A tryptophan on a helix rich in aromatic residues lay at the heart of this site, with a lysine and a glutamate beside it and a loop nearby. The target was a plectin-like protein from the whale shark, Rhincodon typus.

Target sequence: MEPENSSKRLYKDTAREAQQLEVFERWINYHLEKRQLSRRSVNVLQDLQDGEFFIIFLEALTGDLLPRITGLWFLLTFFTYWRRKWNLEIAFTYLEQQQINLGNISINEILSGNPDVILQLMGNLVAHYEVIIPEQGYSLKQQTVFI

Starting minibinder, 76 residues: SSSRQHRRAFEIALKVLEKMLEELEEDEEEDDDDEDDDDVRALRVFLEEVLDYAREHGIDGEEELRRLVRRFLRRR

Predicted starting complex, target first:
């Protein structure tokens, strides 16, 4: 019910989105640098849409090993949509196993580049990996790794 | 350990393959107005072969799965 104010609200929301994306980009790149990886995010929206970058980031963030079904990414070069979807399904399956609340975020919304959804996803990841994990104690998986 | 992480990665890959295969089957049942479905069908057939092999042999068949992928890529 606000057609005249839509452009002003979109502009203001876009500026806030840009600031939030820049913060998340720095957070992502901090973790990549910490693992001495050369890959960097330069456009968080596109990089998370890619799926493969998201997997690389999750490996850096957690230290876990995630699949990129060995050799299959060359096959999927000609199927860009399915390659991205496949890698995002891998990332989301892993996150669900880590008991991260993804809410109603869908992979199709990520693939479309929806900034609100991507910001919600990044916010949930920051909350889990920078706030909740230090207070939750440790999973049996982490304890087993150190034994 | 790396062994446990590797097994989990393999299990995630299988679960995702199953989901993708289900979605590809649903897409085939949608009206298909066009000409790109040969590539989707080829992908579906390949994923079925990979999934069948992985279900039969588990993680011990990972090297043979890599050979299946390479063989498929050579045909494309």
């Amino acid at each position: 019910m606000e057609p005249e104010n839509s452009s002003k609200r979109l502009y203001k929301d876009t500026a806030r989105e840009a600031q939030q994306l820049e913060v998340f980009e720095r957070w992502i790149n901090y973790h990549l640098e910490k693992r001495q990886l050369s890959r960097r995010s330069v456009n968080v929206l596109q990089d998370l849409q890619d799926g493969e970058f998201f997997i690389i980031f999750l490996e850096a963030l957690t230290g876990d090993l995630l699949p990129r079904i060995t050799g299959l990414w060359f096959l999927l070069t000609f199927f860009t949509y399915w390659r991205r979807k496949w890698n995002l399904e891998i990332a989301f399956t892993y996150l669900e196993q880590q008991q991260i609340n993804l809410g109603n975020i869908s992979i199709n919304e990520i693939l479309s580049g929806n900034p609100d959804v991507i910001l919600q996803l990044m916010g949930n990841l920051v909350a889990h990996y920078e706030v909740i994990i230090p207070e939750q104690g440790y999973s049996l998986k982490q304890q087993t790794v150190f034994i | 350990s790396s062994s446990r992480q590797h097994r989990r990665a393999f299990e995630i890959a299988l679960k995702v393959l199953e989901k993708m295969l289900e979605e590809l089957e649903e897409d085939e049942e949608e009206d298909d107005d066009d000409e790109d479905d040969d590539d989707v069908r080829a992908l579906r057939v390949f994923l079925e072969e990979v999934l069948d092999y992985a279900r039969e042999h588990g993680i011990d068949g990972e090297e043979e799965l890599r050979r299946l992928v390479r063989r498929f890529l050579r045909r494309r």

All structures and outcomes were computed, not measured, so the predicted effects on binding may be mistaken. A script made each design by changing binder residues in the current lead, and changes were carried forward only when a design scored above it.

## Design 1: Leu43Ile

Leu43, in binder helix 2, rested against target Phe79 and Trp82. With isoleucine there, the design scored below the start. It could not be placed reliably on the target; branching near the backbone may have fitted poorly against those rings.

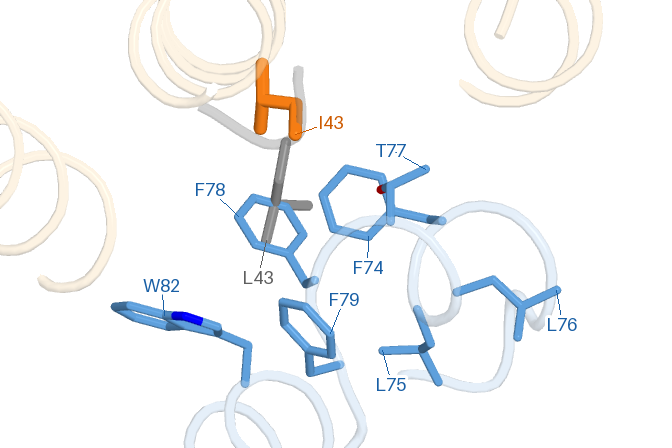
Leu43Ile near target Phe79 and Trp82, with the old side chain gray, the new one orange and target residues blue. The close-ups each come from a single predicted structure, whose polar contacts are dashed; some don't hold up in repeat predictions, and the text doesn't count them.

## Design 2: Glu23Asn

Glu23, in binder helix 1, formed a salt bridge with target Lys85 but also lay near the like-charged target Glu89. Asparagine was inferior by the score. No dependable pose emerged, perhaps because the shorter, neutral side chain could not reach the lysine.

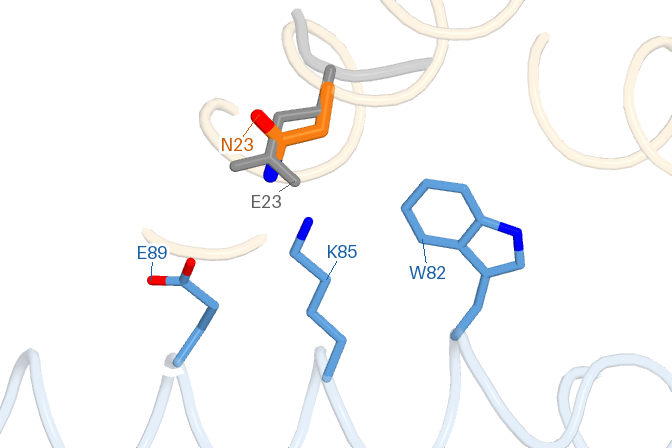
Glu23Asn beside target Trp82, Lys85 and Glu89.

## Design 3: Ala13Trp

Ala13, in binder helix 1, touched only Pro67 of the target loop. This design scored above the start and became the current lead. The tryptophan kept that contact and reached target Trp73 and Trp86, suggesting that its broad ring filled space alanine had left empty.

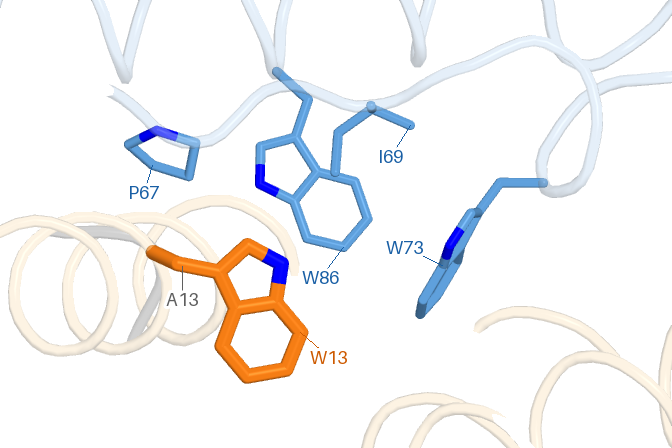
Ala13Trp among target Pro67, Ile69, Trp73 and Trp86.

## Design 4: Arg8Lys + Leu47Ala

Binder Arg8 (helix 1) made a salt bridge with target Asp64, and binder Leu47 (helix 2) leaned on target Trp86. The design scored about level with the current lead. Neither replacement held a steady contact, but the binder shifted and helix 2 found new contacts with target Phe79 and Trp82, which may have compensated.

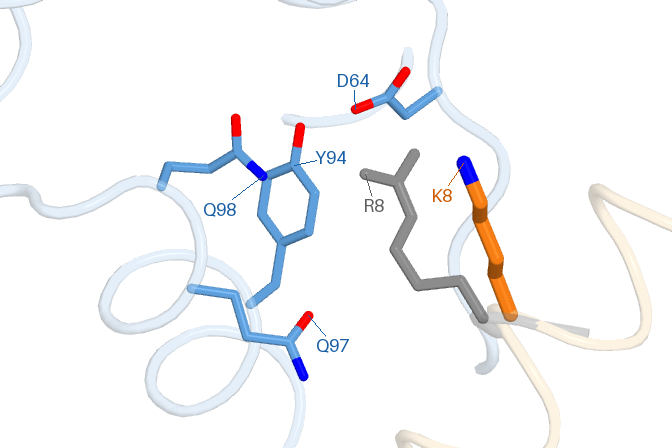
Arg8Lys with target Asp64, Tyr94, Gln97 and Gln98.

## Design 5: Val16Phe

Val16, in binder helix 1, nestled among target Trp86, Glu89 and Ile90. Phenylalanine scored far below the current lead. The binder had no reliable placement, probably because a space suited to valine could not take a large ring.

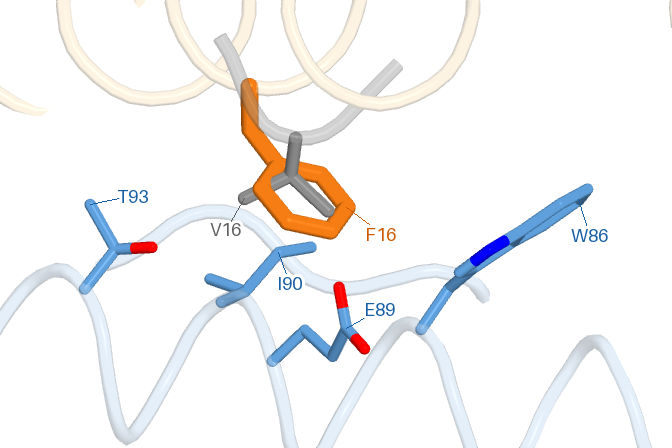
Val16Phe among target Trp86, Glu89, Ile90 and Thr93.

## Design 6: Leu47Ala

Binder Leu47, which touched target Trp86, was now shortened on its own. The score was essentially unchanged. Alanine lost the contact, while a shift brought other helix 2 residues onto target Trp73, Phe79 and Trp82, so the leucine appeared dispensable.

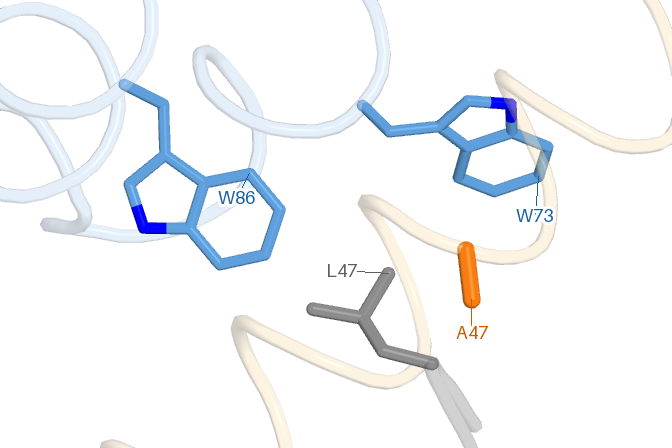
Leu47Ala near target Trp73 and Trp86.

## Design 7: Val69Ala + Leu73Arg

Val69 and Leu73, in binder helix 3, both lay against target Trp73. By the score, the result was neither superior nor inferior. Both contacts disappeared as the binder moved, implying that this helix contributed little to the interface.

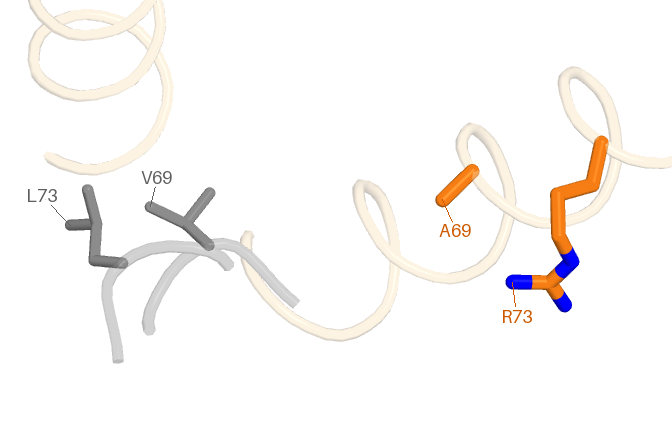
Val69Ala + Leu73Arg, with the old binder laid onto the new pose and no target residue close enough to draw.

## Design 8: Glu23Gln

In the current lead, binder Glu23 touched target Trp82, paired with target Lys85 and sat near target Glu89. Glutamine scored about the same. In a shifted pose it only grazed the lysine. Losing attraction and repulsion together may have balanced out, and the earlier asparagine result suggested that length mattered more than charge.

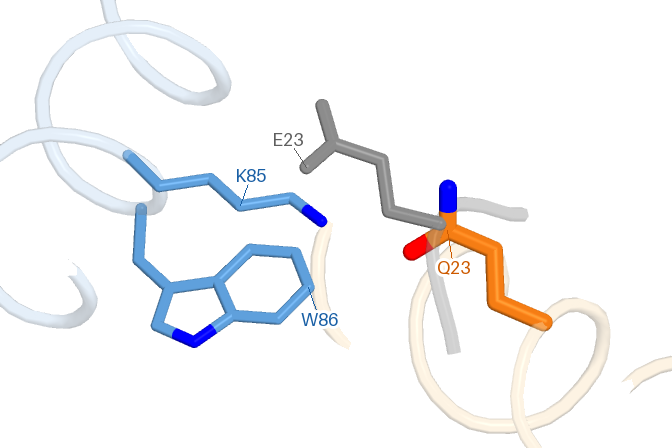
Glu23Gln near target Lys85 and Trp86, with the old binder laid onto the new pose.

## Design 9: Gln5Lys + Phe46Gln

Binder Gln5 (helix 1) brushed target Gly63, Asp64 and Leu65, while binder Phe46 (helix 2) just reached target Trp73. The pair scored far above the current lead and was carried forward alongside Ala13Trp.

Binder Lys5 hydrogen-bonded to the backbone of target Gly63, and binder Gln46 settled against target Ile69. The pose moved, bringing binder Lys19 and Glu23 onto target Trp86 and binder Asp38 onto target Phe79, while binder Trp13 and Leu17 left Trp86. This reseating may explain the gain, but neither change could be credited alone.

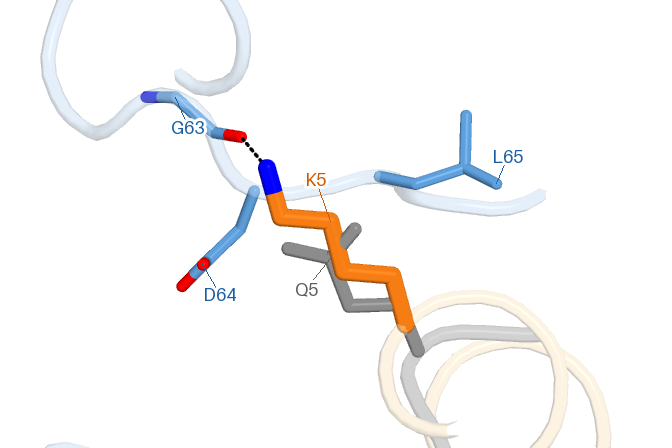
Gln5Lys beside target Gly63, Asp64 and Leu65.

## Design 10: Glu22Asp + Val45Pro

Binder Glu22 (helix 1) had no lasting target contact, whereas binder Val45 (helix 2) touched target Phe74. The design was far inferior by the score. Neither new residue engaged the target, and helix 2 also lost contacts with target Phe79 and Trp82. Proline, lacking a backbone amide hydrogen, may have distorted the helix, though its effect was not isolated.

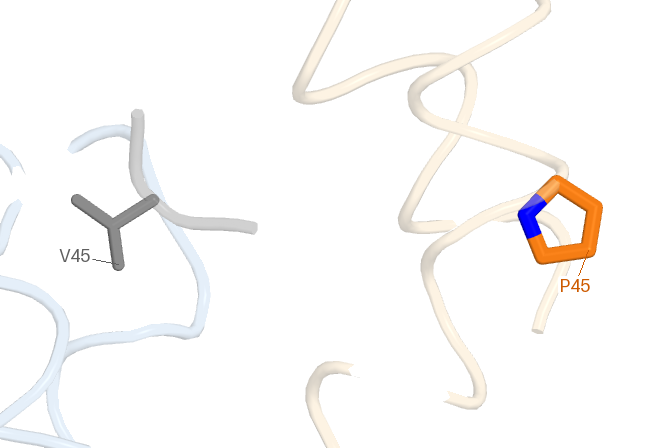
Val45Pro, with the old binder laid onto the new pose and no target residue within drawing range.

## Design 11: Glu49Tyr

Glu49, in binder helix 2, made no steady contact with the target. Tyrosine scored below the current lead. It found no partner either, so the contacts did not explain the drop.

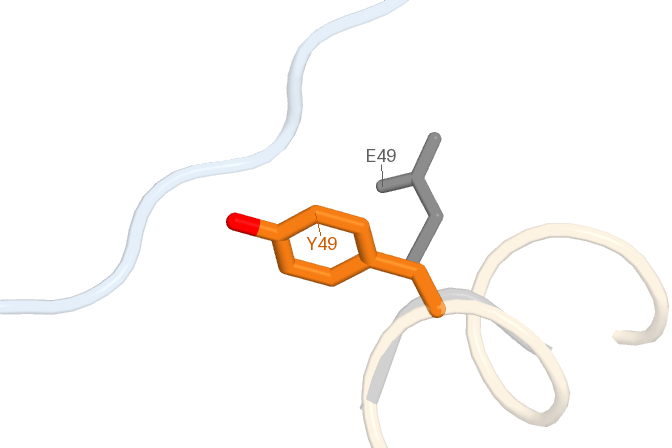
Glu49Tyr, with no target residue near enough to show.

## Design 12: Asp39Gln

Asp39, in binder helix 2, hydrogen-bonded to target Trp82. By the score, glutamine was inferior. It lay against the ring without that bond, and binder Met20 lost contact with the same ring. The short carboxylate was probably better placed to accept a hydrogen bond from the indole.

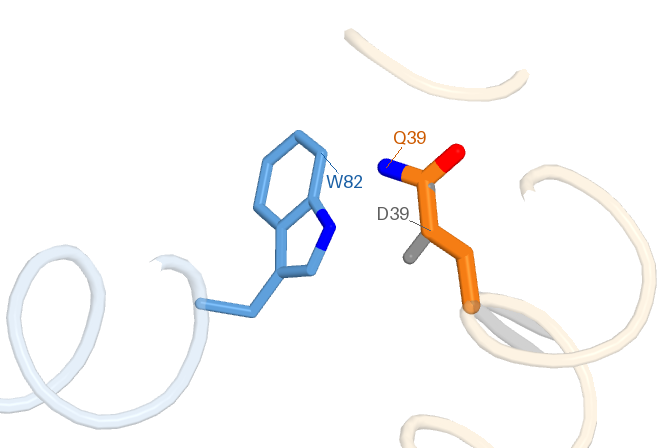
Asp39Gln beside target Trp82.

## Design 13: Met20Leu

Met20, in binder helix 1, spanned target Trp82 and Trp86. The leucine design scored far below the current lead. Leucine reached only Trp86, and binder Lys19 and Glu23 came off that ring. Methionine's longer, flexible chain seemed better able to lie across both tryptophans.

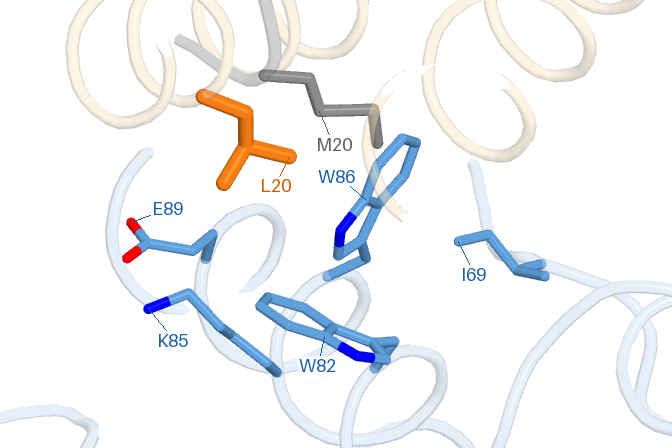
Met20Leu with target Ile69, Trp82, Lys85, Trp86 and Glu89.

## Design 14: Trp13Ala

Binder Trp13 by now touched only target Pro67. Restoring alanine was far inferior by the score. Alanine contacted target Pro67 and Trp86, yet binder Lys19 and Glu23 lost their hold on Trp86. The large ring may have set how helix 1 sat, a role its direct contacts did not reveal.

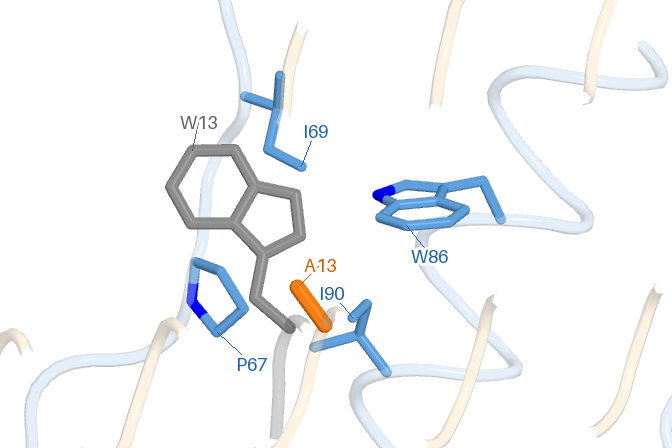
Trp13Ala among target Pro67, Ile69, Trp86 and Ile90.

## Design 15: Ala9Gly + Met20Leu

In binder helix 1, Ala9 lay on target Leu65 and Leu66, and Met20 on target Trp82 and Trp86. Together the changes scored far below the current lead. No trustworthy pose remained. Glycine could have loosened the helix, but Met20Leu alone had already caused a large drop.

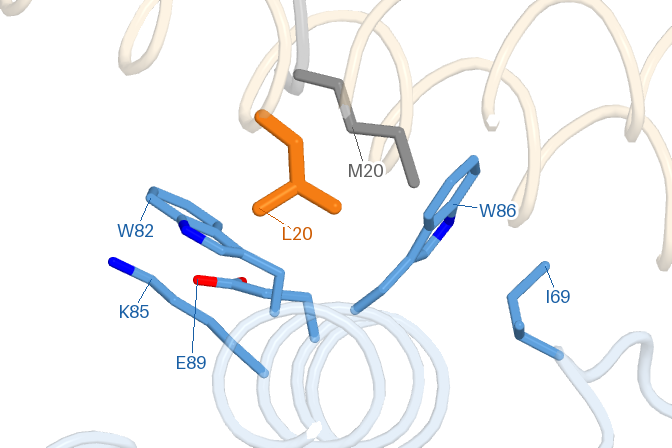
Met20Leu near target Trp82, Lys85 and Trp86.

## Design 16: His6Arg + Arg76Leu

Binder His6 (helix 1) touched target Leu65, while the binder's terminal Arg76 had no steady target partner. The score fell far below that of the current lead. Arginine kept the Leu65 contact and the new leucine made none, but the binder shifted, losing contacts with target Phe79 and Trp86. Which change was responsible remained unclear.

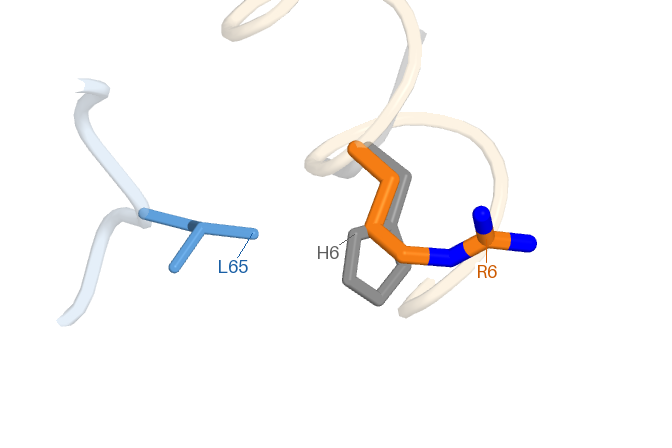
His6Arg beside target Leu65.

## Design 17: Lys5Gln + Asp38Thr

Binder Lys5 hydrogen-bonded to the backbone of target Gly63, and binder Asp38 (helix 2) lay against target Phe78 and Phe79. This design was inferior by the score. Glutamine kept the bond and added contact with target Leu65, while threonine touched only Phe79. Losing either the Phe78 contact or the lysine's charge could have been the cost.

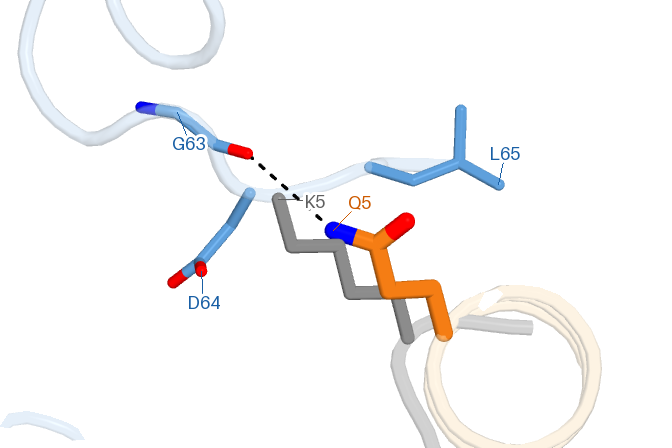
Lys5Gln with target Gly63, Asp64 and Leu65.

## Design 18: His6Arg + Glu49Tyr

Binder His6 rested on target Leu65, and binder Glu49 had no stable target contact. The combination scored far below the current lead. Arginine again touched Leu65, tyrosine skimmed target Arg68, and contacts with target Phe79 and Trp86 were lost. Since Glu49Tyr alone had cost less, His6Arg probably added to the damage.

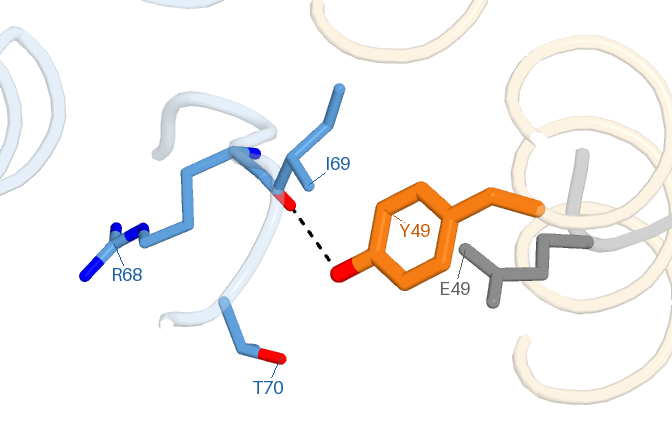
Glu49Tyr near target Arg68, Ile69 and Thr70.

## What the predictions favored

Design 9 was the best overall, carrying Gln5Lys + Ala13Trp + Phe46Gln. It scored far above the start, and its interface was predicted with confidence.

Final sequence: SSSRKHRRAFEIWLKVLEKMLEELEEDEEEDDDDEDDDDVRALRVQLEEVLDYAREHGIDGEEELRRLVRRFLRRR

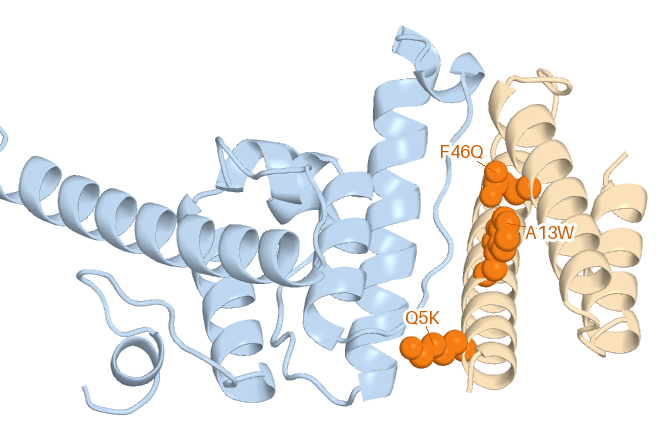
The whole final complex, with the target pale blue, the binder pale orange and side chains that differ from the start as orange spheres.

The predictions favored a binder with two helices gathered around target Trp82 and Trp86. On binder helix 1, that meant a bulky tryptophan at 13, a compact valine at 16 and a flexible methionine at 20. Binder Lys19 and Glu23 formed salt bridges with target Glu89 and Lys85, respectively, although glutamine at 23 was tolerated in an earlier lead. Along the target loop, the favored binder had lysine at 5, histidine at 6 and alanine at 9.

On binder helix 2, the predictions favored aspartate at 39 as a hydrogen-bond acceptor for target Trp82, while binder Asp38, Ala42 and Val45 covered the neighboring aromatic rings. Glutamine at 46 was tested only together with lysine at 5.

The binder changes to avoid, by these predictions, were a large ring at 16, leucine at 20, alanine at 13, asparagine at 23, glutamine at 39, isoleucine at 43 and tyrosine at 49. Arginine at 6 and proline within helix 2 were also suspect, though neither was tested alone.